Mutating a minibinder against a Brachybacterium protein

The target is an Activator of Hsp90 ATPase 1 family protein from Brachybacterium.

Target sequence: MRTESRHSPVGLTRYAGWELDVRRTVPASAPELWRRLLDDWLPQWLEVDSVPQMVGAPLRISDRVRGRVVGCHIGRRVRLDWIPPHLDHETMFEVTLLEDTGDTVILLHQERLRDAAERQRLLDHWTEVLAALRS

Starting binder sequence: MKEKLEKYKSLLKQAGWTDKEIDDHIAFVIRNAEDWLEQEKENVHFIKNPAIKETWIAGIEFAEALLAQ

The two are predicted to dock like this:
């Protein structure tokens, strides 16, 4: 192809593979939600013992490493490389808290999904998880 | 710089990290030193537990020494 080959097949991207975004606004402050996110929600959602805030720290369940923290801005955003229990490959998983006029948006983002079917199953899952949160 | 690295590794070991986890982490910090340092300098102000904060500070000092050479 002498012509620049920027044209890609539908559904195939060069970027981070398949990805998803889910959001929900809750009537709580970002500091309150951050505490619940790190102490309660993420350990349960990710099926790990804890989620440390030190960038580079491993995500463990018992003696197994299931990922690591790859970015963190305490109170605002945490970014993880994470292998979900039902998958055999690493994904990038990120939660961002965006405070707006007394409410906070929980923005959940996941990248490096293998295909559209995997994306849809995870999208449905996270949509249900966020919808079930009590504000 | 070597002294700061060994102090950081020692504190990570005391915190329960394995040798492999420590080696991987140090390599990560070396590859991403500027961005890692910027994030951790901001984050350390939120750390209340003194022992945990000491470990964060040791990492910051290691990265600062690394970037100064």
């Amino acid at each position: 192809m002498r012509t620049e080959s920027r044209h890609s097949p539908v559904g195939l991207t060069r970027y981070a593979g398949w990805e998803l975004d889910v959001r929900r606004t809750v009537p709580a402050s970002a500091p309150e939600l951050w505490r619940r996110l790190l102490d309660d929600w993420l350990p349960q959602w990710l099926e790990v013992d804890s989620v440390p805030q030190m960038v580079g720290a491993p995500l463990r369940i018992s003696d197994r490493v299931r990922g690591r923290v790859v970015g963190c801005h305490i109170g605002r955003r945490v970014r993880l490389d994470w292998i979900p229990p039902h998958l055999d490959h690493e994904t990038m998983f990120e939660v961002t808290l965006l405070e707006d006029t007394g409410d906070t948006v929980i923005l959940l983002h996941q990248e490096r999904l293998r295909d559209a079917a995997e994306r849809q199953r995870l999208l449905d899952h996270w949509t249900e998880v966020l919808a079930a949160l009590r504000s | 710089m070597k002294e700061k690295l060994e102090k950081y590794k020692s504190l990570l070991k005391q915190a329960g990290w394995t040798d492999k986890e420590i080696d991987d982490h140090i390599a990560f910090v070396i590859r991403n030193a500027e961005d890692w340092l910027e994030q951790e300098k901001e984050n350390v102000h939120f750390i209340k537990n003194p022992a945990i904060k000491e470990t964060w500070i040791a990492g910051i000092e290691f990265a600062e020494a690394l970037l100064a050479q």

All the structures and binding outcomes described here are computed predictions, and none has been measured.

The first trial gives the binder glutamine in place of Gly16, lysine in place of Gln39 and phenylalanine in place of Glu40. Gly16, in a loop, grazes target Arg60. Gln39 and Glu40, on the second helix, lie against target Val55, and Gln39 hydrogen-bonds to the backbone of target Cys72. Predicted binding is far weaker, and the binder cannot be placed reliably. The damage cannot be assigned to any one mutation.

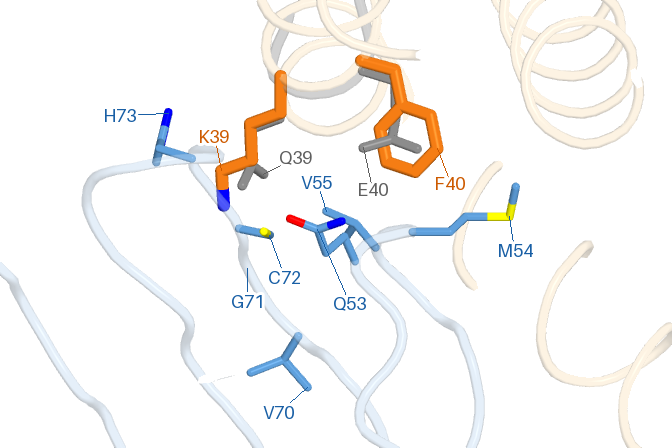
Phe40 and Lys39 overlaid on the parent's pose near target Val55 and Cys72, with old side chains gray, new ones orange and target residues blue. Each close-up shows one of several predicted models, with close polar atoms joined by dashes; the description keeps to bonds found in a majority of the models.

The second trial puts glutamine in place of Glu21 and methionine in place of both Asn43 and Phe46, all on the second helix. Glu21 touches target Pro58 and forms a salt bridge with target Arg60. Asn43 hydrogen-bonds to the target backbone at Cys72 and Ile74, and Phe46 rests on that isoleucine. The result is a large predicted loss, with no dependable binding arrangement. Disturbing polar anchors at both ends of the helix may be responsible.

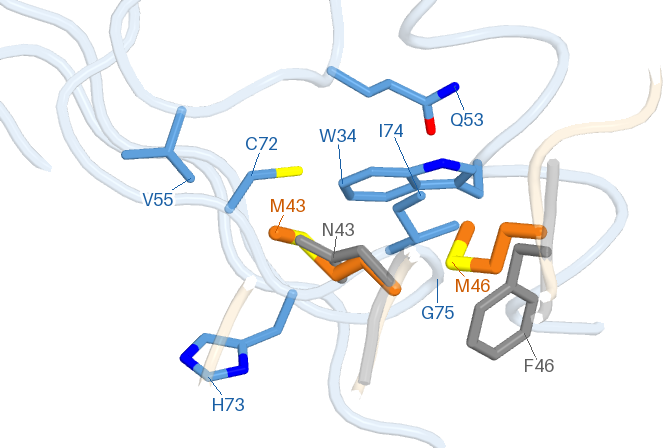
Met43 and Met46 overlaid on the parent's pose, beside target Cys72, His73 and Ile74.

The third trial tests tyrosine in place of Glu40, a neighbor of target Val55. The variant ranks far worse and has no convincing position on the target. A rigid aromatic ring may be too bulky here, which would also fit the first trial's phenylalanine.

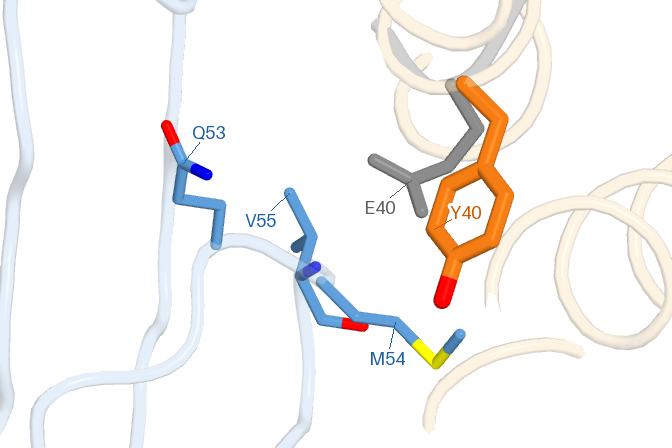
Tyr40 overlaid on the parent's pose, with target Gln53, Met54 and Val55.

In the fourth trial, phenylalanine goes in place of Trp17, a loop residue nestled against target Met54, Ala57 and Pro58. Predicted binding is greatly reduced, and the geometry of the complex becomes uncertain. An aromatic ring alone seems insufficient; tryptophan's longer reach or its polar ring nitrogen may matter.

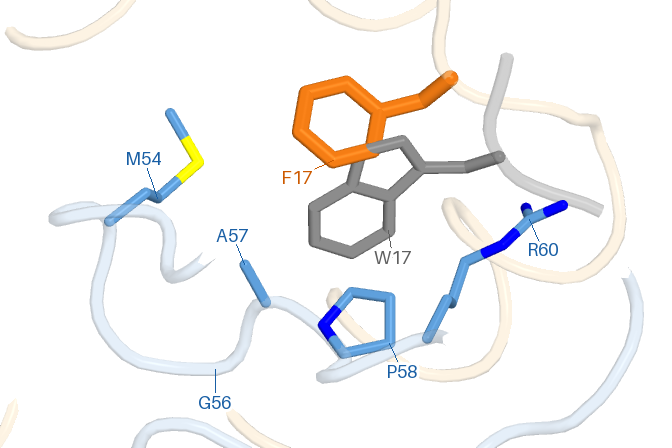
Phenylalanine in place of Trp17, near target Met54, Ala57 and Pro58.

The fifth trial puts isoleucine in place of Glu40, again changing the side chain beside target Val55. This design comes out ahead in the prediction and replaces the starting design as the parent sequence. Ile40 leans on target Met54, and binder Glu21 picks up a contact with target Val65. A compact hydrocarbon side chain plausibly suits the nonpolar methionine without the crowding of a ring.

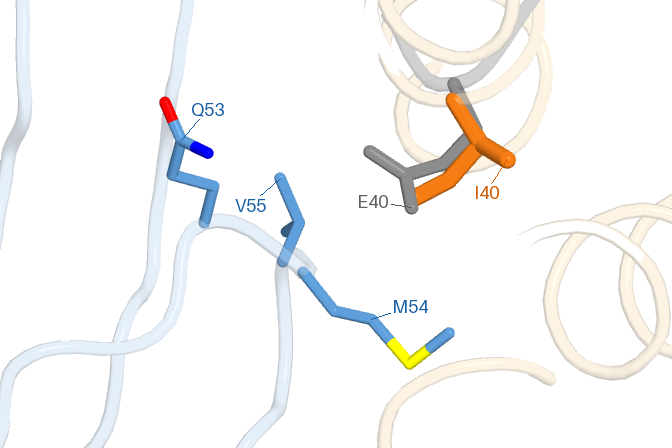
Isoleucine in place of Glu40, beside target Met54 and Val55.

The sixth trial introduces tyrosine in place of His25, which sits on the second helix against target Gly56 and hydrogen-bonds to its backbone. A large predicted loss follows, leaving no trustworthy picture of the complex. Glycine lets a partner approach the backbone closely, and the longer tyrosine probably cannot reproduce histidine's fit and bonding geometry.

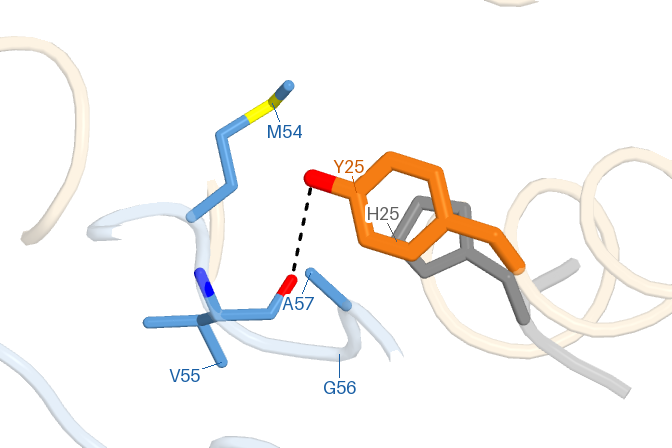
Tyrosine in place of His25, near target Val55, Gly56 and Ala57.

The seventh trial combines asparagine in place of Phe28, tyrosine in place of Arg31 and valine in place of Ile47. From the second helix, Phe28 covers target Val55, Gly56, Arg68 and Val70, while Arg31 sits near the likewise positive target Arg68. Ile47, in a loop, brushes target Ile74. The combination falls far behind in the prediction. None of the new residues keeps a steady hold on the target, and binder His25 loses its hydrogen bond, although binder Tyr8 and Trp36 gain contact with target Met54 as binder Trp17 leaves it. Removing the broad phenylalanine ring is a likely cause, but is not tested alone.

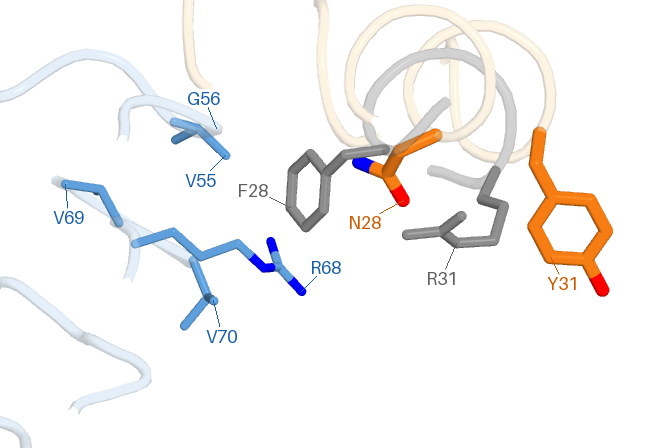
Asparagine in place of Phe28 and tyrosine in place of Arg31, with target Val55, Gly56, Arg68 and Val70.

The eighth trial places phenylalanine at Trp56, a third-helix residue of the binder that touches target Gln53 and Met54. Predicted binding is essentially unchanged, so the parent sequence stays. The smaller ring still reaches target Met54, which may be what counts. Elsewhere, binder Ile40 gains contact with target Val55, while a few interactions lapse, including the hydrogen bond from binder His25.

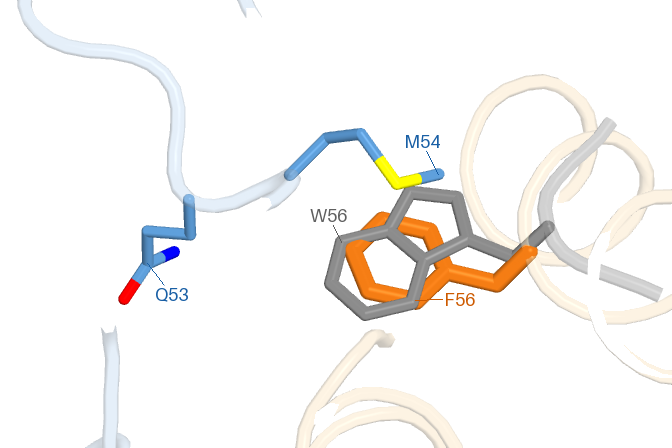
Phenylalanine in place of Trp56, beside target Gln53 and Met54.

The ninth trial uses isoleucine in place of Tyr8, leucine in place of His25 and phenylalanine in place of Trp36. Tyr8, on the first helix, only skims target Met54. His25 and Trp36, on the second, touch target Gly56 and Val55 respectively and hydrogen-bond to their backbones. Predicted binding is much weaker, with no reliable placement of the binder. Neither replacement side chain can make those bonds, which may explain the loss.

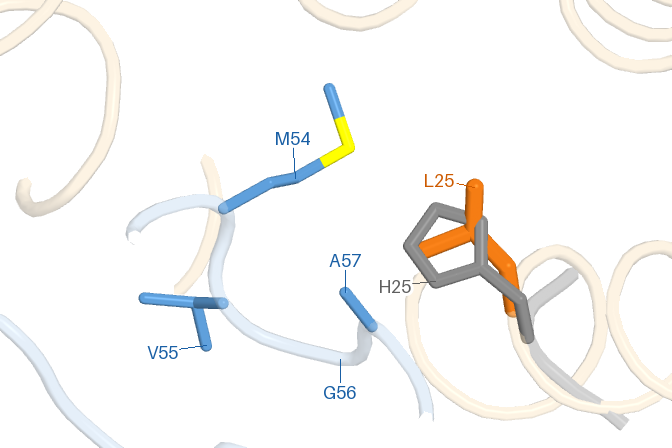
Leu25 overlaid on the parent's pose, near target Val55 and Gly56.

The tenth trial brings phenylalanine in place of Trp36, glutamine in place of Ile40 and phenylalanine in place of Trp56. Trp36 hydrogen-bonds to the backbone of target Val55, Ile40 touches target Met54, and Trp56 meets target Gln53 and Met54. The outcome is a predicted gain, and all three mutations enter the parent sequence. Phe36 and Gln40 both rest on target Val55, Gln40 takes over the backbone hydrogen bond, and Phe56 stays on target Met54. The smaller rings and the glutamine may fit well together, though none earns individual credit.

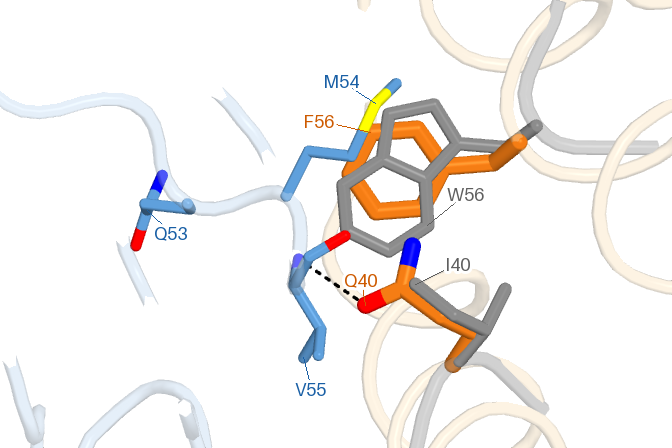
Glutamine in place of Ile40 and phenylalanine in place of Trp56, with target Gln53, Met54 and Val55.

The eleventh trial tries tyrosine in place of Trp17, the loop residue against target Met54, Ala57 and Pro58. It ranks about level with the parent sequence and is not kept. Tyr17 meets target Met54, Pro58 and Arg60, and binder Leu12 now touches target Met54. Since phenylalanine fares so differently, in an earlier background, this position appears to favor a ring with extra reach or a polar group.

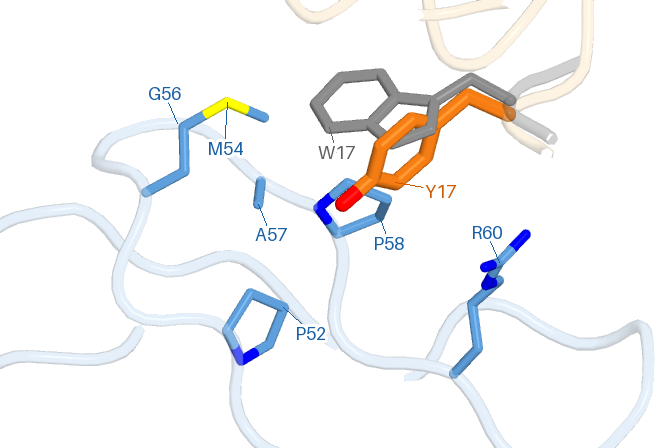
Tyrosine in place of Trp17, among target Met54, Pro58 and Arg60.

The twelfth trial sets glutamate in place of both Arg31 and Gln39, with tyrosine in place of Phe56. Arg31 lies near target Arg68, and Phe56 touches target Met54. Gln39 contacts target Val55 and His73 and bonds to the backbone of target Cys72. Predicted binding is sharply reduced. Glu31 forms no lasting salt bridge, Glu39 keeps the hydrogen bond but leaves target Val55, and Tyr56 remains on target Met54. Binder Trp17 and Glu21 also lose some packing. Added polarity beside nonpolar target residues may be costly, but the contacts do not single out a cause.

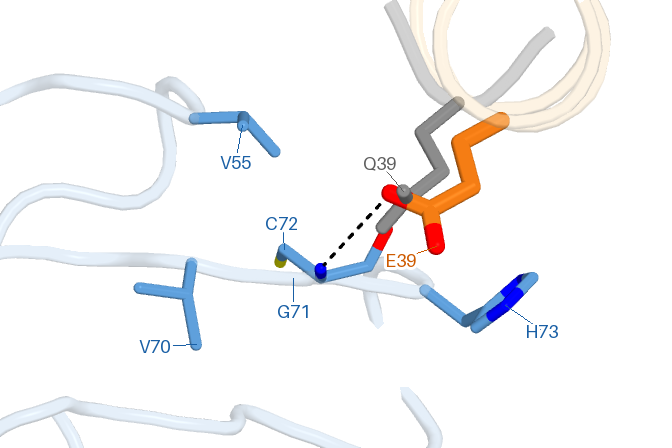
Glutamate in place of Gln39, near target Val55, Cys72 and His73.

The thirteenth trial has phenylalanine in place of Trp17, tyrosine in place of Phe28 and serine in place of Gly59. Trp17 lies against target Met54, Ala57 and Pro58, and Phe28 against target Val55, Gly56, Arg68 and Val70. Gly59, on the third helix, has no consistent target contact. This variant ranks far worse. Phe17 loses target Met54, Tyr28 trades some packing for a hydrogen bond to the backbone of target Val70, and Ser59 stays clear. Binder Gln40 also loses its hydrogen bond. Phe17 is the natural suspect given the fourth trial, though the others may contribute.

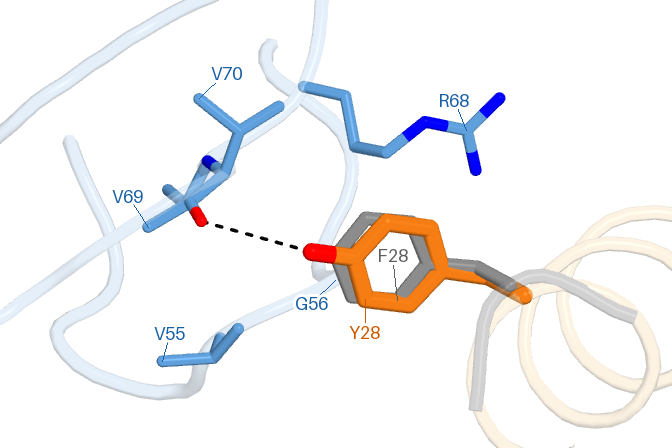
Tyrosine in place of Phe28, with target Val55, Gly56, Arg68 and Val70.

The fourteenth trial puts glutamate in place of Asp24, a second-helix residue in glancing contact with target Arg68. Predicted binding is about the same, and the mutation is left behind. Glu24 also just skims the arginine, so a longer acid seems insufficient to create a useful charge pair.

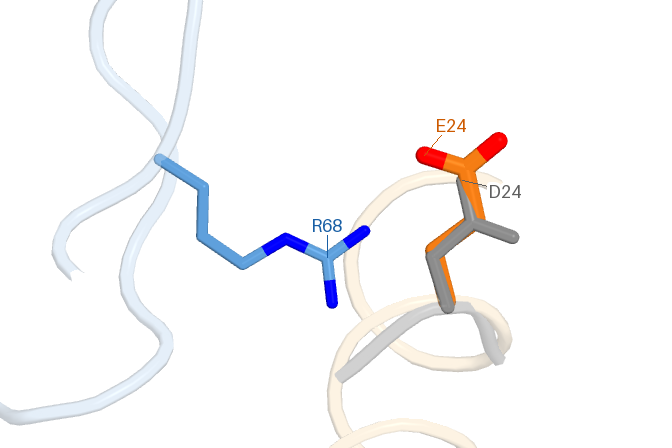
Glutamate in place of Asp24, beside target Arg68.

In the fifteenth trial, methionine stands in place of Gln40, which touches target Val55 and hydrogen-bonds to its backbone. There is no clear predicted gain or loss, and Gln40 stays. Met40 lies against target Met54 instead. Nonpolar packing may compensate for the missing bond, or the bond may contribute little.

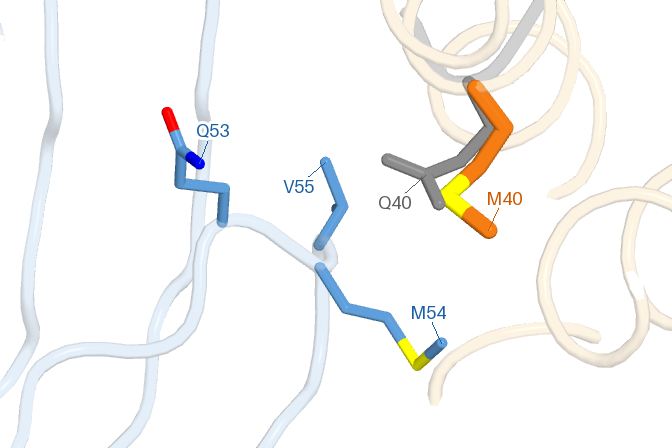
Methionine in place of Gln40, near target Met54 and Val55.

The sixteenth trial isolates isoleucine in place of Tyr8, the first-helix residue at the edge of target Met54. The variant ranks alongside the parent sequence and is not adopted. Ile8 makes no persistent target contact, suggesting a peripheral position. With phenylalanine also accepted at binder position 36, suspicion for the ninth trial's loss falls on binder Leu25, although the backgrounds differ.

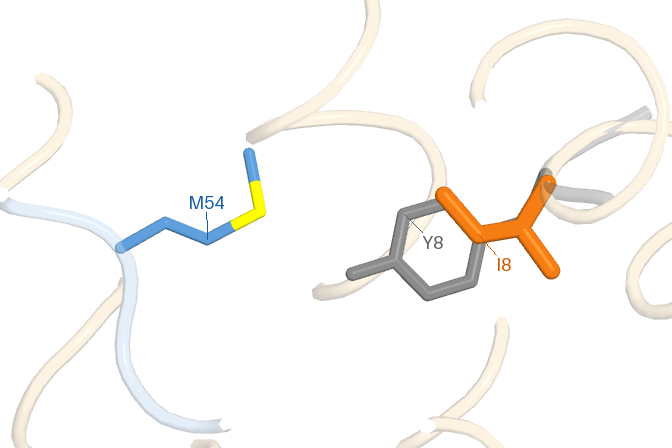
Isoleucine in place of Tyr8, with target Met54.

The seventeenth trial tests leucine in place of Gln39, which touches target Val55 and His73 and bonds to the backbone of target Cys72. Predicted binding holds roughly steady, and the parent sequence is retained. Leu39 gives up the hydrogen bond but preserves the packing. Packing may therefore matter more here, consistent with the twelfth trial, where glutamate keeps the bond but loses target Val55.

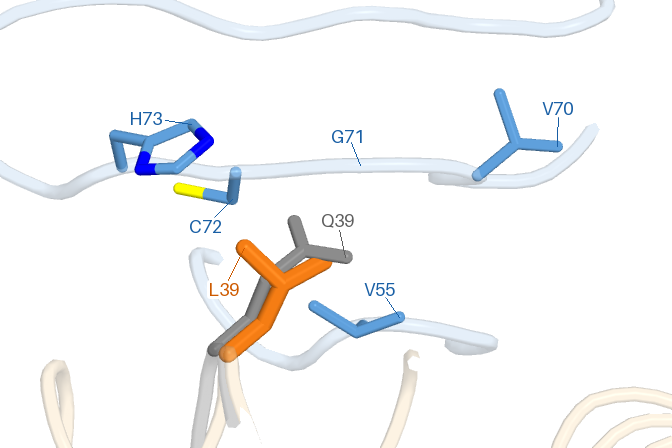
Leucine in place of Gln39, beside target Val55, Cys72 and His73.

The eighteenth trial combines lysine in place of Gln14, proline in place of Asp19 and glutamate in place of Gln40. Gln14 and Asp19, on the first and second helices, have no regular target partner, while Gln40 bonds to the backbone of target Val55. Predicted binding is effectively unchanged, and the mutations are not carried forward. Lys14 and Pro19 stay off the interface, and Glu40 touches target Val55 without the bond. Glutamate thus seems tolerable here, a caution against attributing the fifth trial's gain simply to removing a charge.

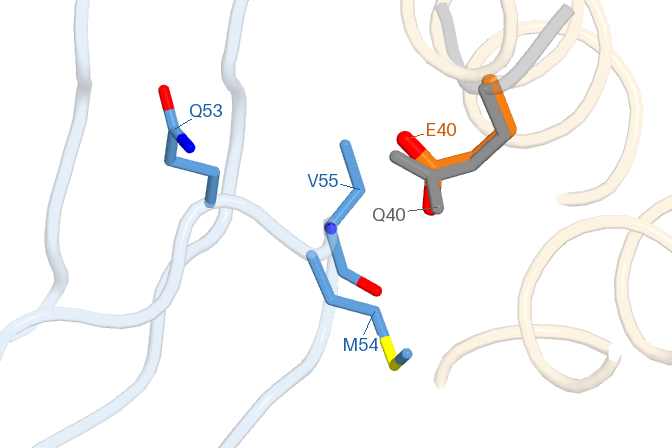
Glutamate in place of Gln40, near target Gln53, Met54 and Val55.

The best design overall comes from the tenth trial. Relative to the start, it has phenylalanine in place of Trp36 and Trp56, and glutamine in place of Glu40. Its predicted binding is far stronger than that of the starting design, and its interface is modelled with confidence.

Final binder sequence: MKEKLEKYKSLLKQAGWTDKEIDDHIAFVIRNAEDFLEQQKENVHFIKNPAIKETFIAGIEFAEALLAQ

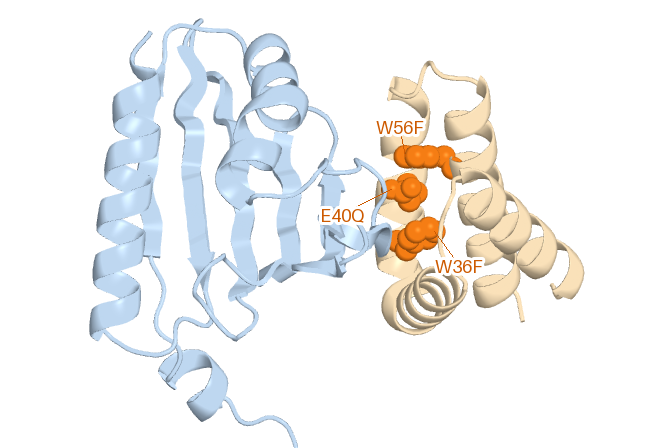
The whole final complex, with the target pale blue, the binder pale orange and the side chains that differ from the start as orange spheres.

The predictions favor a binder that surrounds the target's stretch from Met54 to Pro58 with well-fitted, largely nonpolar side chains. Binder position 17 does best with tryptophan or tyrosine, position 25 with histidine against target Gly56, and position 28 probably with phenylalanine spanning target Val55 and Val70. Phenylalanines at binder positions 36 and 56 cover target Val55 and Met54. Binder position 39 accepts glutamine or leucine, and position 40 accepts several nonaromatic side chains, including glutamine, methionine and isoleucine.

At the edges, the favored design pairs binder Glu21 with target Arg60 and binder Glu42 with target His73. Binder Asn43 bonds to the target backbone at Cys72 and Ile74, and binder Phe46 covers that isoleucine. These contacts seem worth preserving, although none is tested alone.

The predictions argue most directly against phenylalanine at binder position 17 and tyrosine at 25 or 40. Evidence against leucine at 25, asparagine at 28, a charge at 39 or phenylalanine at 40 comes only from combined mutations and is less certain.